# A nanobody against Bradymonadales LolA

The starting design was a 122-residue nanobody with no well-defined position on its target, the outer membrane lipoprotein carrier protein LolA from Bradymonadales. The structures and outcomes here were all computed, with a prediction of the interface rather than an experiment deciding each comparison.

Target: MVSRRTKVTSIRRALAMLALGGVAVLGAPMESQAQDPAATAEAQAPANMSAEDVARRVQRFYQETGDFQAAFAQTYTDIAAGESKRSRGRVYFKKPGKMRWDYYSATDATRRERVLVSDGAAFWIYEFEFQQVFKQCLADSQLPTSLRFLMGQGDLLEEFTAELSERSTAQAPELKLTPREPTPHYRELRFRVDPQTFQVTRTTVYDPYGNTNEIVFQNTRVNRNLPDSGFEFEAPQGARLLNAQQECE

Starting nanobody: QVQLVESGGGLVQAGGSLRLSCAASGRTLSRGVVGWFRQAPGKERDIVAAIDLIFGSTYYADSVKGRFTISRDNAKNTVYLQMNSLKPEDTAVYYCNANSLDVSDSDGDESWGQGTQVTVSS

A model of the two together, with the target as the first chain:
Amino acid sequence: MVSRRTKVTSIRRALAMLALGGVAVLGAPMESQAQDPAATAEAQAPANMSAEDVARRVQRFYQETGDFQAAFAQTYTDIAAGESKRSRGRVYFKKPGKMRWDYYSATDATRRERVLVSDGAAFWIYEFEFQQVFKQCLADSQLPTSLRFLMGQGDLLEEFTAELSERSTAQAPELKLTPREPTPHYRELRFRVDPQTFQVTRTTVYDPYGNTNEIVFQNTRVNRNLPDSGFEFEAPQGARLLNAQQECE
Amino acid sequence: QVQLVESGGGLVQAGGSLRLSCAASGRTLSRGVVGWFRQAPGKERDIVAAIDLIFGSTYYADSVKGRFTISRDNAKNTVYLQMNSLKPEDTAVYYCNANSLDVSDSDGDESWGQGTQVTVSS
């Protein structure tokens, strides 16, 4: 009987999957209809908006959002291994800097397999299978830039050049975001956008090797005054703490 | 340790409604997930619905979506399952489960109630 996973490998994979920022497709190819092959048409957005216009509306939506929650579905695709991993759960954000991701067990939505929590200063990842906690200061975390924008921080057009993606339509606008300063962590982000509210309904992160991390958000609710207690983390008794000595401001 | 007691089961005609209650004692339900499960004779116990006790987010099995509603009343320390448009296939013993692995409950214990029978006649 052989365990093929080390605790270090599991934490690094969890950080990379979330740090690249995202949630899987629920297997519904409903957006593929906007890519009719007969329409080798130019990328479009509502009311002939430019990519910059779309990006500014997206930025405004999150700047005006005090908290939000959604179901998510995530697909991480590792090109070299030829494998995809699907995950699902719920995500919660609250200003300033609070977040929670509950990853459900594949077979039982009442059980979690992983929880990621920030209280605004510290950031924890708990892996239930290994009873293992990793702690990091939020300021030092490698969380992807897309999470900052979902929390209403930063400026998309300062950090990225924005284009409409080749799949963008007026009914399903999609931004292609290329970082102005190169980074080894990803080469582009894509945001699928709700054409009426300009909230992000899908993020896709492309790393330099062609791996992808796609997150689809569903049933988003905003400004529900989420309780602060939901963003507190207490390690279960018996959990092994990694990197726990770091104080955070 | 939390103790769970289900109530509200019974015999009902197809198309009818029942509301199940899962009352907690010994400790206040404050964090984690409460789920309803069911077990028909000769079958495995299956998840029906669940609710997150902090954020109120819910889960439903496909077989009950649109017919069943899970909810909670923190003042009464109780979780409810409102079951509408009942079908004979819903006949089972219904169990409440509290799973608190990521809360301050010691040892992260899972708790089950004793169950309540629901019988739907055709």

Numbering is sequential along each chain, with no antibody scheme applied. Mutations are always in the nanobody.

## 1. Val33 to Ile and Phe55 to Leu

Val33 to Ile in CDR1, with Phe55 to Leu in CDR2, underperformed the start in silico. Neither design docked convincingly, so contacts could not explain the difference. The start remained the running best.

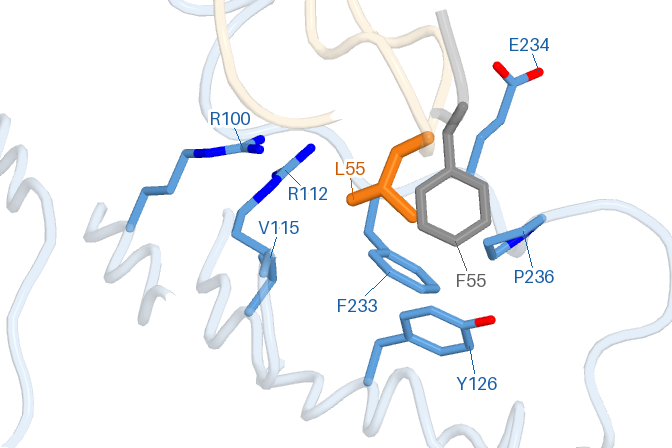
Phe55 to Leu near target Arg100, Tyr126 and Phe233, with the old binder overlaid on the new pose (old side chain gray, new orange, target blue). In every panel, a dashed line is a polar contact in that particular model; some don't hold up in repeat predictions, and the text doesn't count them.

## 2. Asn99 to His and Val103 to Pro

Two CDR3 mutations, Asn99 to His and Val103 to Pro, gave a predicted gain and became the running best. A defined pose appeared. His99 hydrogen-bonded to and lay against LolA's Arg111, while Pro103 nestled against the target's Tyr126, Phe233 and Pro236. Proline suits such a ring-lined patch and may have stiffened the loop, but neither mutation could be credited alone.

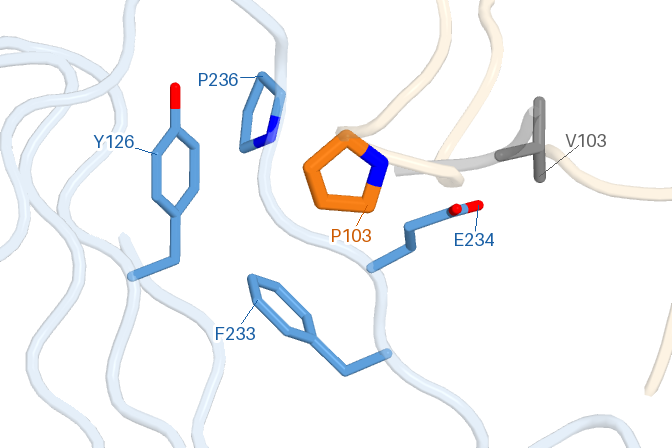
Val103 to Pro by target Tyr126, Phe233 and Pro236, with the old binder overlaid on the new pose.

## 3. Pro103 to Phe

Pro103 to Phe performed about level with the running best and was not kept. The phenylalanine gave up proline's packing and only grazed the target's Pro236. That this cost so little suggests the packing was not essential.

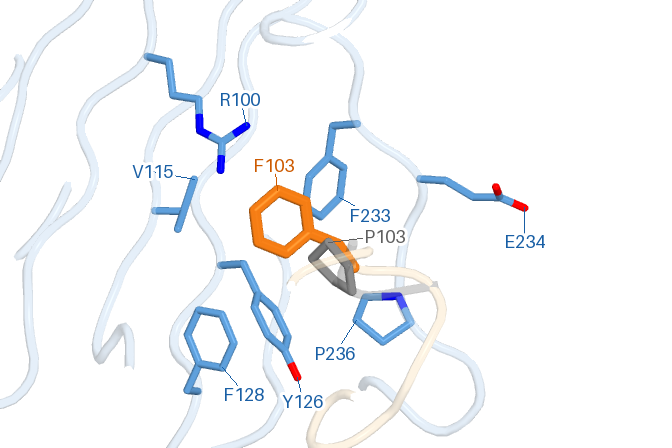
Pro103 to Phe, with target Tyr126, Phe233 and Pro236.

## 4. Phe55 to Tyr and Leu101 to Gln

Combining Phe55 to Tyr with Leu101 to Gln in CDR3 caused a large predicted loss. Phe55 had sat among LolA's Tyr92, Arg100, Leu226, Pro227, Gly230 and Phe231, and Leu101 against its Arg112. The variant had no reliable pose. Both mutations put polar groups where hydrocarbon had packed, and either could have been responsible.

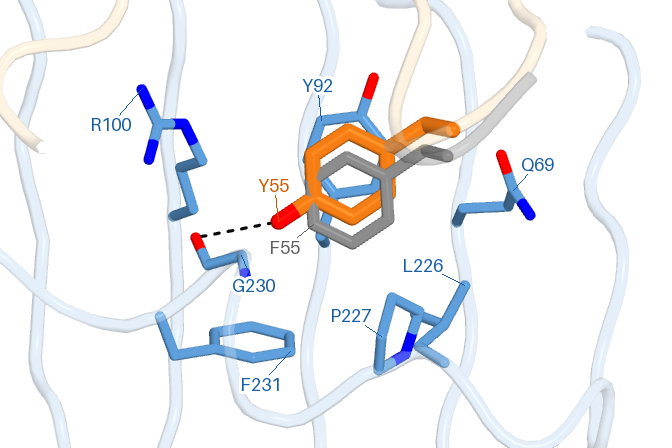
Phe55 to Tyr among target Tyr92, Arg100, Leu226 and Phe231.

## 5. Ser57 to Glu and Pro103 to Val

The variant carrying Ser57 to Glu in CDR2 and Pro103 to Val underperformed in silico, and its placement became uncertain. Ser57 had hydrogen-bonded to the target's strand residues Arg90 and Tyr92. Glutamate might seem a natural partner for arginine, but it may have been too long here. The simultaneous removal of Pro103 clouded that reading.

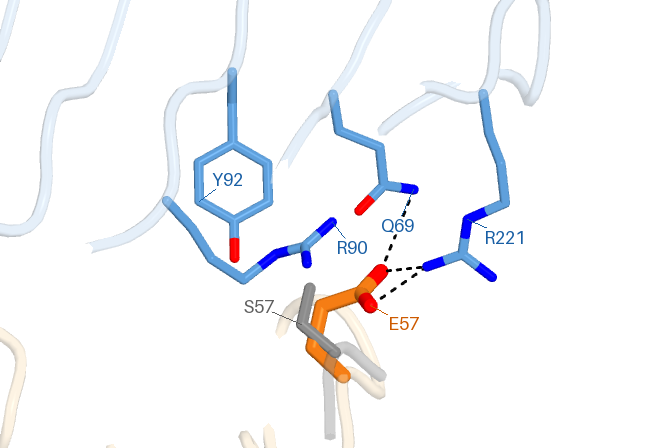
Ser57 to Glu beside target Arg90 and Tyr92.

## 6. Phe55 to Leu and Tyr59 to Phe

A large predicted loss followed Phe55 to Leu with Tyr59 to Phe, both in CDR2. The first removed the ring from the pocket by LolA's Phe231, and the second took the hydroxyl off a residue resting on its Ala109. The pose dissolved, and this pair alone could not show which mattered.

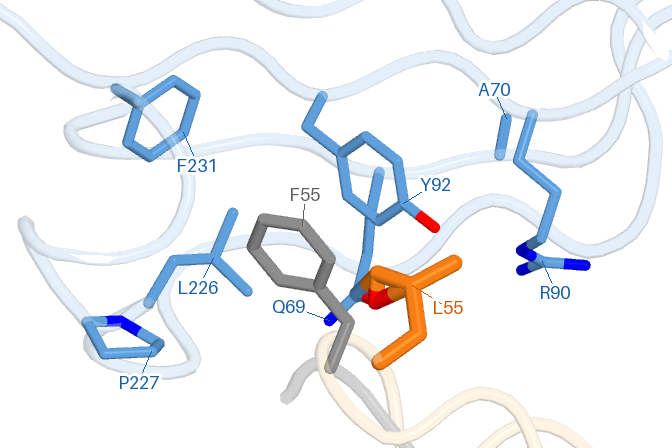
Phe55 to Leu near target Tyr92, Leu226 and Phe231.

## 7. Phe55 to Leu

On its own, Phe55 to Leu underperformed the running best by a wide margin in silico, again leaving no dependable pose. This mutation was therefore enough to account for the previous result. Leucine is hydrophobic too, so the pocket between the target's Tyr92, Arg100 and Phe231 probably needed phenylalanine's broad, flat ring.

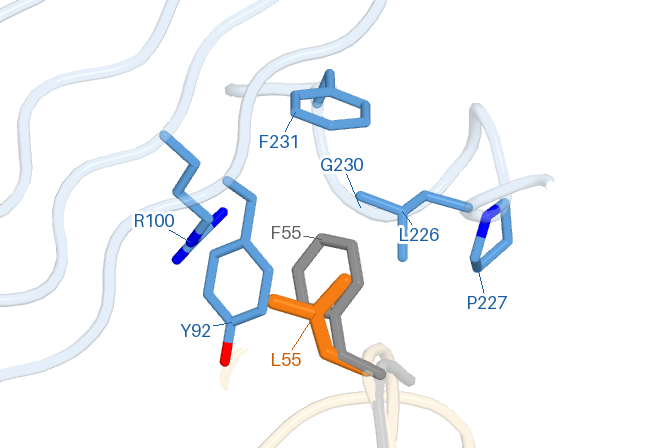
Phe55 to Leu overlaid on the earlier pose, with target Tyr92, Arg100 and Phe231.

## 8. Asp52 to Met and Ile54 to Met

The CDR2 pair Asp52 to Met and Ile54 to Met produced a large predicted loss. Asp52 had been close to the like-charged Asp102 of LolA, and Ile54 had leaned on its Pro227 and Gly230. Any relief of repulsion failed to preserve the docking. Two flexible methionines may have supported the loop around Phe55 poorly.

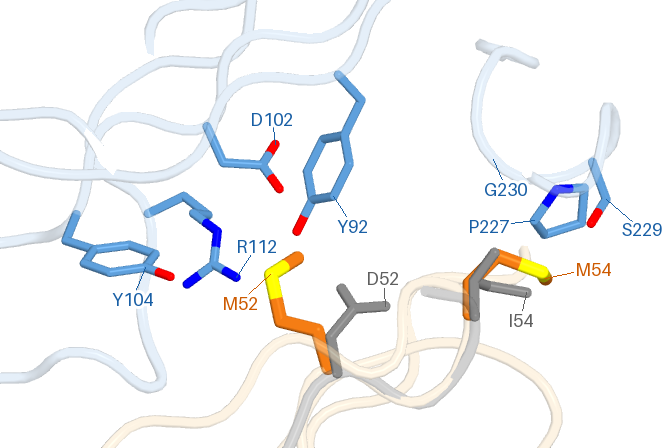
Asp52 to Met and Ile54 to Met overlaid on the earlier pose, near target Asp102, Pro227 and Gly230.

## 9. His99 to Thr and Pro103 to Asn

With His99 to Thr and Pro103 to Asn, the design badly underperformed in silico and no longer settled on the target. Threonine may have been too short to reach LolA's Arg111 as histidine had, and asparagine is a polar match for a largely nonpolar patch. Their effects could not be separated.

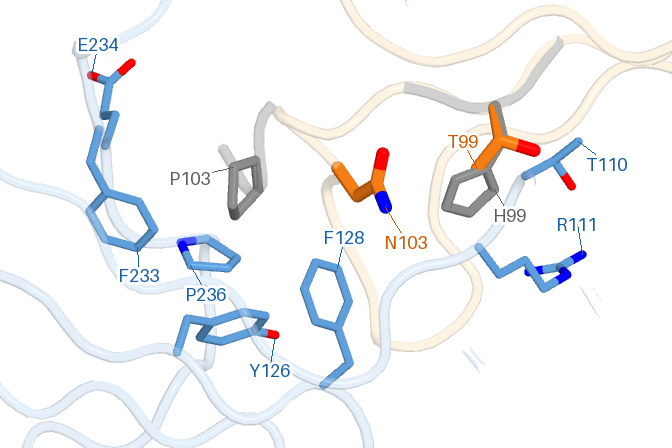
His99 to Thr and Pro103 to Asn overlaid on the earlier pose, with target Arg111, Tyr126 and Phe233.

## 10. Gly32 to Tyr and Asp107 to Ile

Gly32 to Tyr in CDR1 and Asp107 to Ile in CDR3 brought a large predicted gain, making this the running best. Their own contacts did not explain it. Position 32 had no consistent partner before or after, and position 107 went from brushing the target's Tyr126, Gln131 and Pro236 to brushing only Gln131.

Elsewhere, Asp52 gained a salt bridge to LolA's Arg100, Ser57 packed against its Tyr92, and Leu101 made a backbone hydrogen bond with its Arg112. Ile54 left the target's Pro227, and His99 lost its hydrogen bond to Arg111. The pair may have acted indirectly, by reshaping the loops.

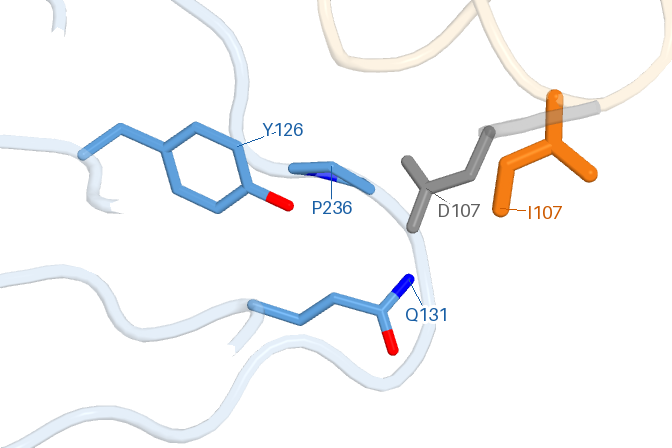
Asp107 to Ile near target Tyr126, Gln131 and Pro236.

## 11. Arg31 to Lys and Ser57 to Val

Arg31 to Lys in CDR1, paired with Ser57 to Val, gave a large predicted loss and no stable placement. Arg31 had hydrogen-bonded to the backbone of LolA's Ser229, which lysine might reach less well. Valine could not make serine's hydrogen bonds to the target's Arg90 and Tyr92. Both variants altering Ser57 thus lost ground, though neither isolated it.

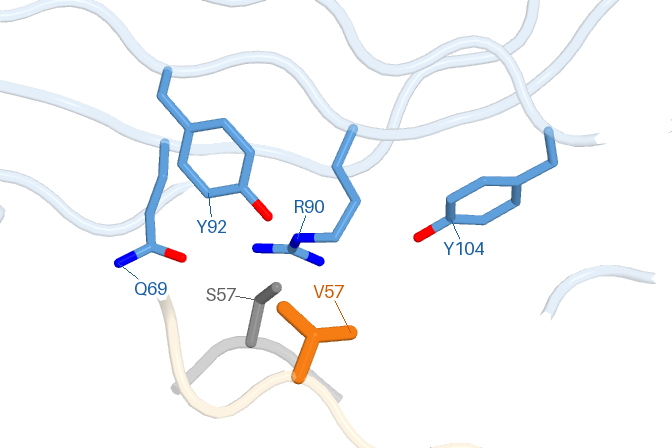
Ser57 to Val beside target Arg90 and Tyr92.

## 12. Pro103 to Val

Pro103 to Val alone made no appreciable predicted difference, and proline stayed. Valine covered the same target residues, Tyr126, Phe233 and Pro236, while Ile54 picked up contact with LolA's Gly230. In this background proline's rigidity seemed dispensable, which hints that Ser57 to Glu drove the loss in variant 5.

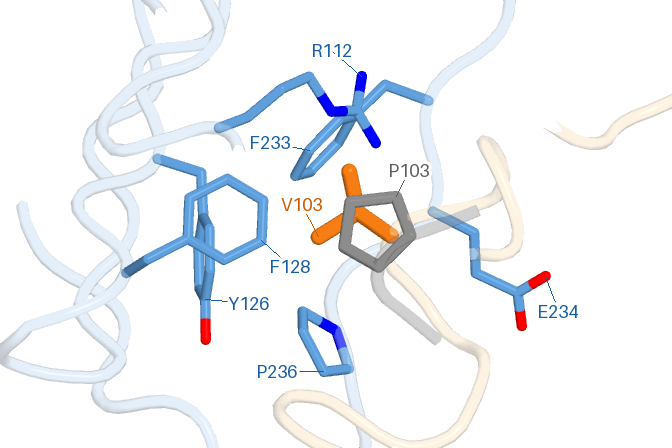
Pro103 to Val against target Tyr126, Phe233 and Pro236.

## 13. His99 to Arg

His99 to Arg outperformed the running best in silico and replaced it. Like histidine, arginine hydrogen-bonded to the backbone of LolA's Thr110 and lay against Arg111, but it lost the packing on Thr110 and brought like charges together. The contacts did not readily explain the gain. Arginines can stack, and the binder's Glu110, salt-bridged to that same Arg111, may have offset the repulsion.

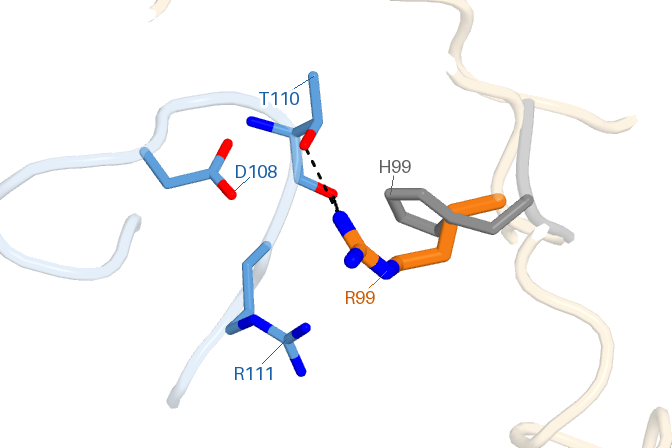
His99 to Arg beside target Asp108, Thr110 and Arg111.

## 14. Thr58 to Ser and Arg99 to Tyr

Thr58 to Ser in CDR2, together with Arg99 to Tyr, underperformed heavily in silico, leaving the pose undefined. Thr58 had only skimmed the target's Arg90, so Arg99 was the likelier cause. Tyrosine may have been unable to reproduce its hydrogen bond to LolA's Thr110 backbone.

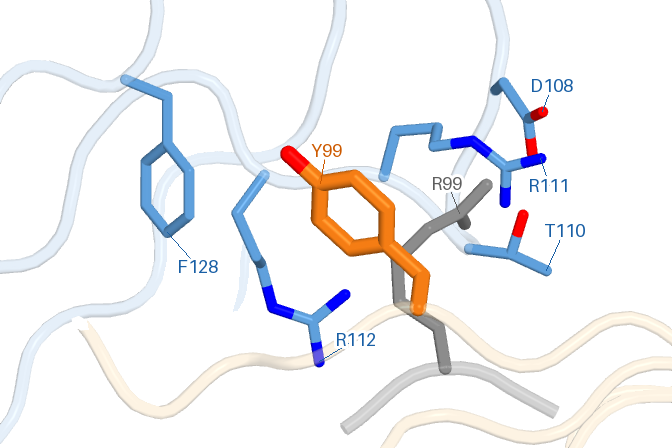
Arg99 to Tyr near target Thr110, Arg111 and Arg112.

## 15. Gly35 to Ile and Asp102 to Gly

A large predicted loss came from Gly35 to Ile in CDR1 with Asp102 to Gly in CDR3. Position 35 still just reached LolA's Thr110, and the binder's position 102 traded a glancing contact with target Arg112 for one with Arg100. The whole pose shifted, however, separating Arg31, Val33 and Phe37 from the target's Ser229, Thr110 and Asp108, respectively. Added bulk at 35 or a looser CDR3 could have moved it.

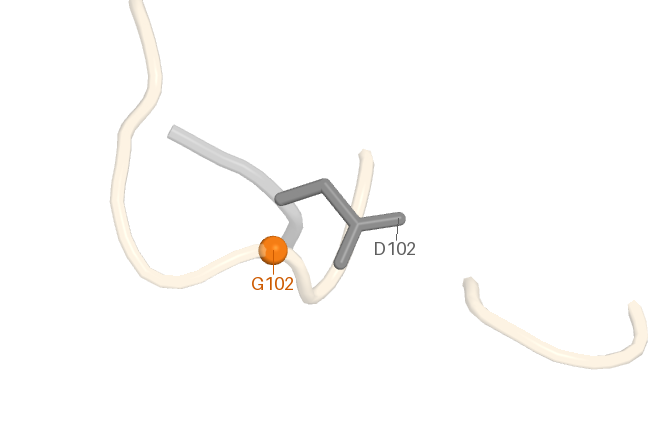
Asp102 to Gly, with no target residue near enough to draw.

## 16. Arg99 to Phe and Leu101 to Ser

Arg99 to Phe with Leu101 to Ser also ended in a large predicted loss, without a credible pose. Phenylalanine offered no side-chain donor for the backbone of LolA's Thr110. Serine could in principle keep Leu101's backbone bond to target Arg112, but may have held the loop less well.

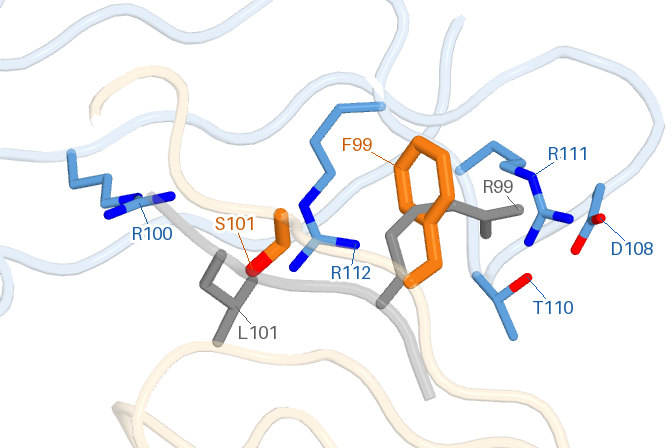
Arg99 to Phe and Leu101 to Ser by target Thr110, Arg111 and Arg112.

## What LolA wants from a binder

The best design was variant 13, carrying Gly32 to Tyr, Asn99 to Arg, Val103 to Pro and Asp107 to Ile. It far outperformed the start in silico and had a confidently predicted interface.

Final nanobody: QVQLVESGGGLVQAGGSLRLSCAASGRTLSRYVVGWFRQAPGKERDIVAAIDLIFGSTYYADSVKGRFTISRDNAKNTVYLQMNSLKPEDTAVYYCNARSLDPSDSIGDESWGQGTQVTVSS

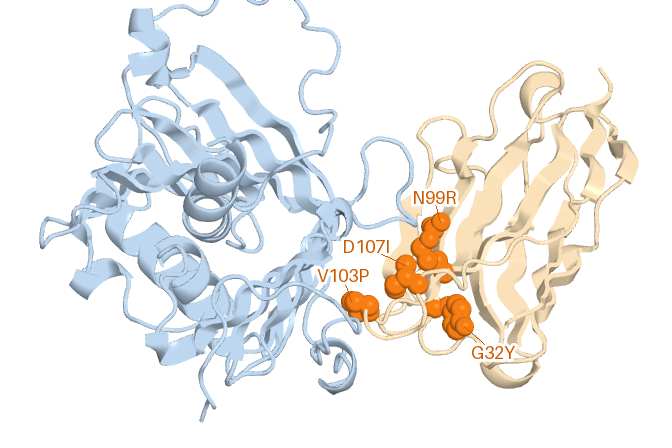
The final complex, with LolA pale blue, the nanobody pale orange and side chains differing from the start as orange spheres.

The predictions most clearly favor Phe55 in the pocket by LolA's Tyr92 and Phe231, and arginine over histidine at 99, against the target's Thr110 and Arg111. They also favor Tyr32 and Ile107 as a pair. Position 103 is forgiving, accepting proline, valine or phenylalanine.

The modelled interface further rests on Arg31 bonding to target Ser229, Asp52 pairing with target Arg100, a small hydroxyl at 57 for target Arg90 and Tyr92, and Leu101 along target Arg112. The binder's Val33, Phe37, Ile47 and Tyr59 pack around LolA's loop from Asp108 to Thr110.

The predictions argue directly against leucine at 55. On the weaker evidence of paired mutations, they also disfavor tyrosine at 55, replacing Ser57, threonine, tyrosine or phenylalanine at 99, polar residues at 101, and combining bulk at 35 with glycine at 102.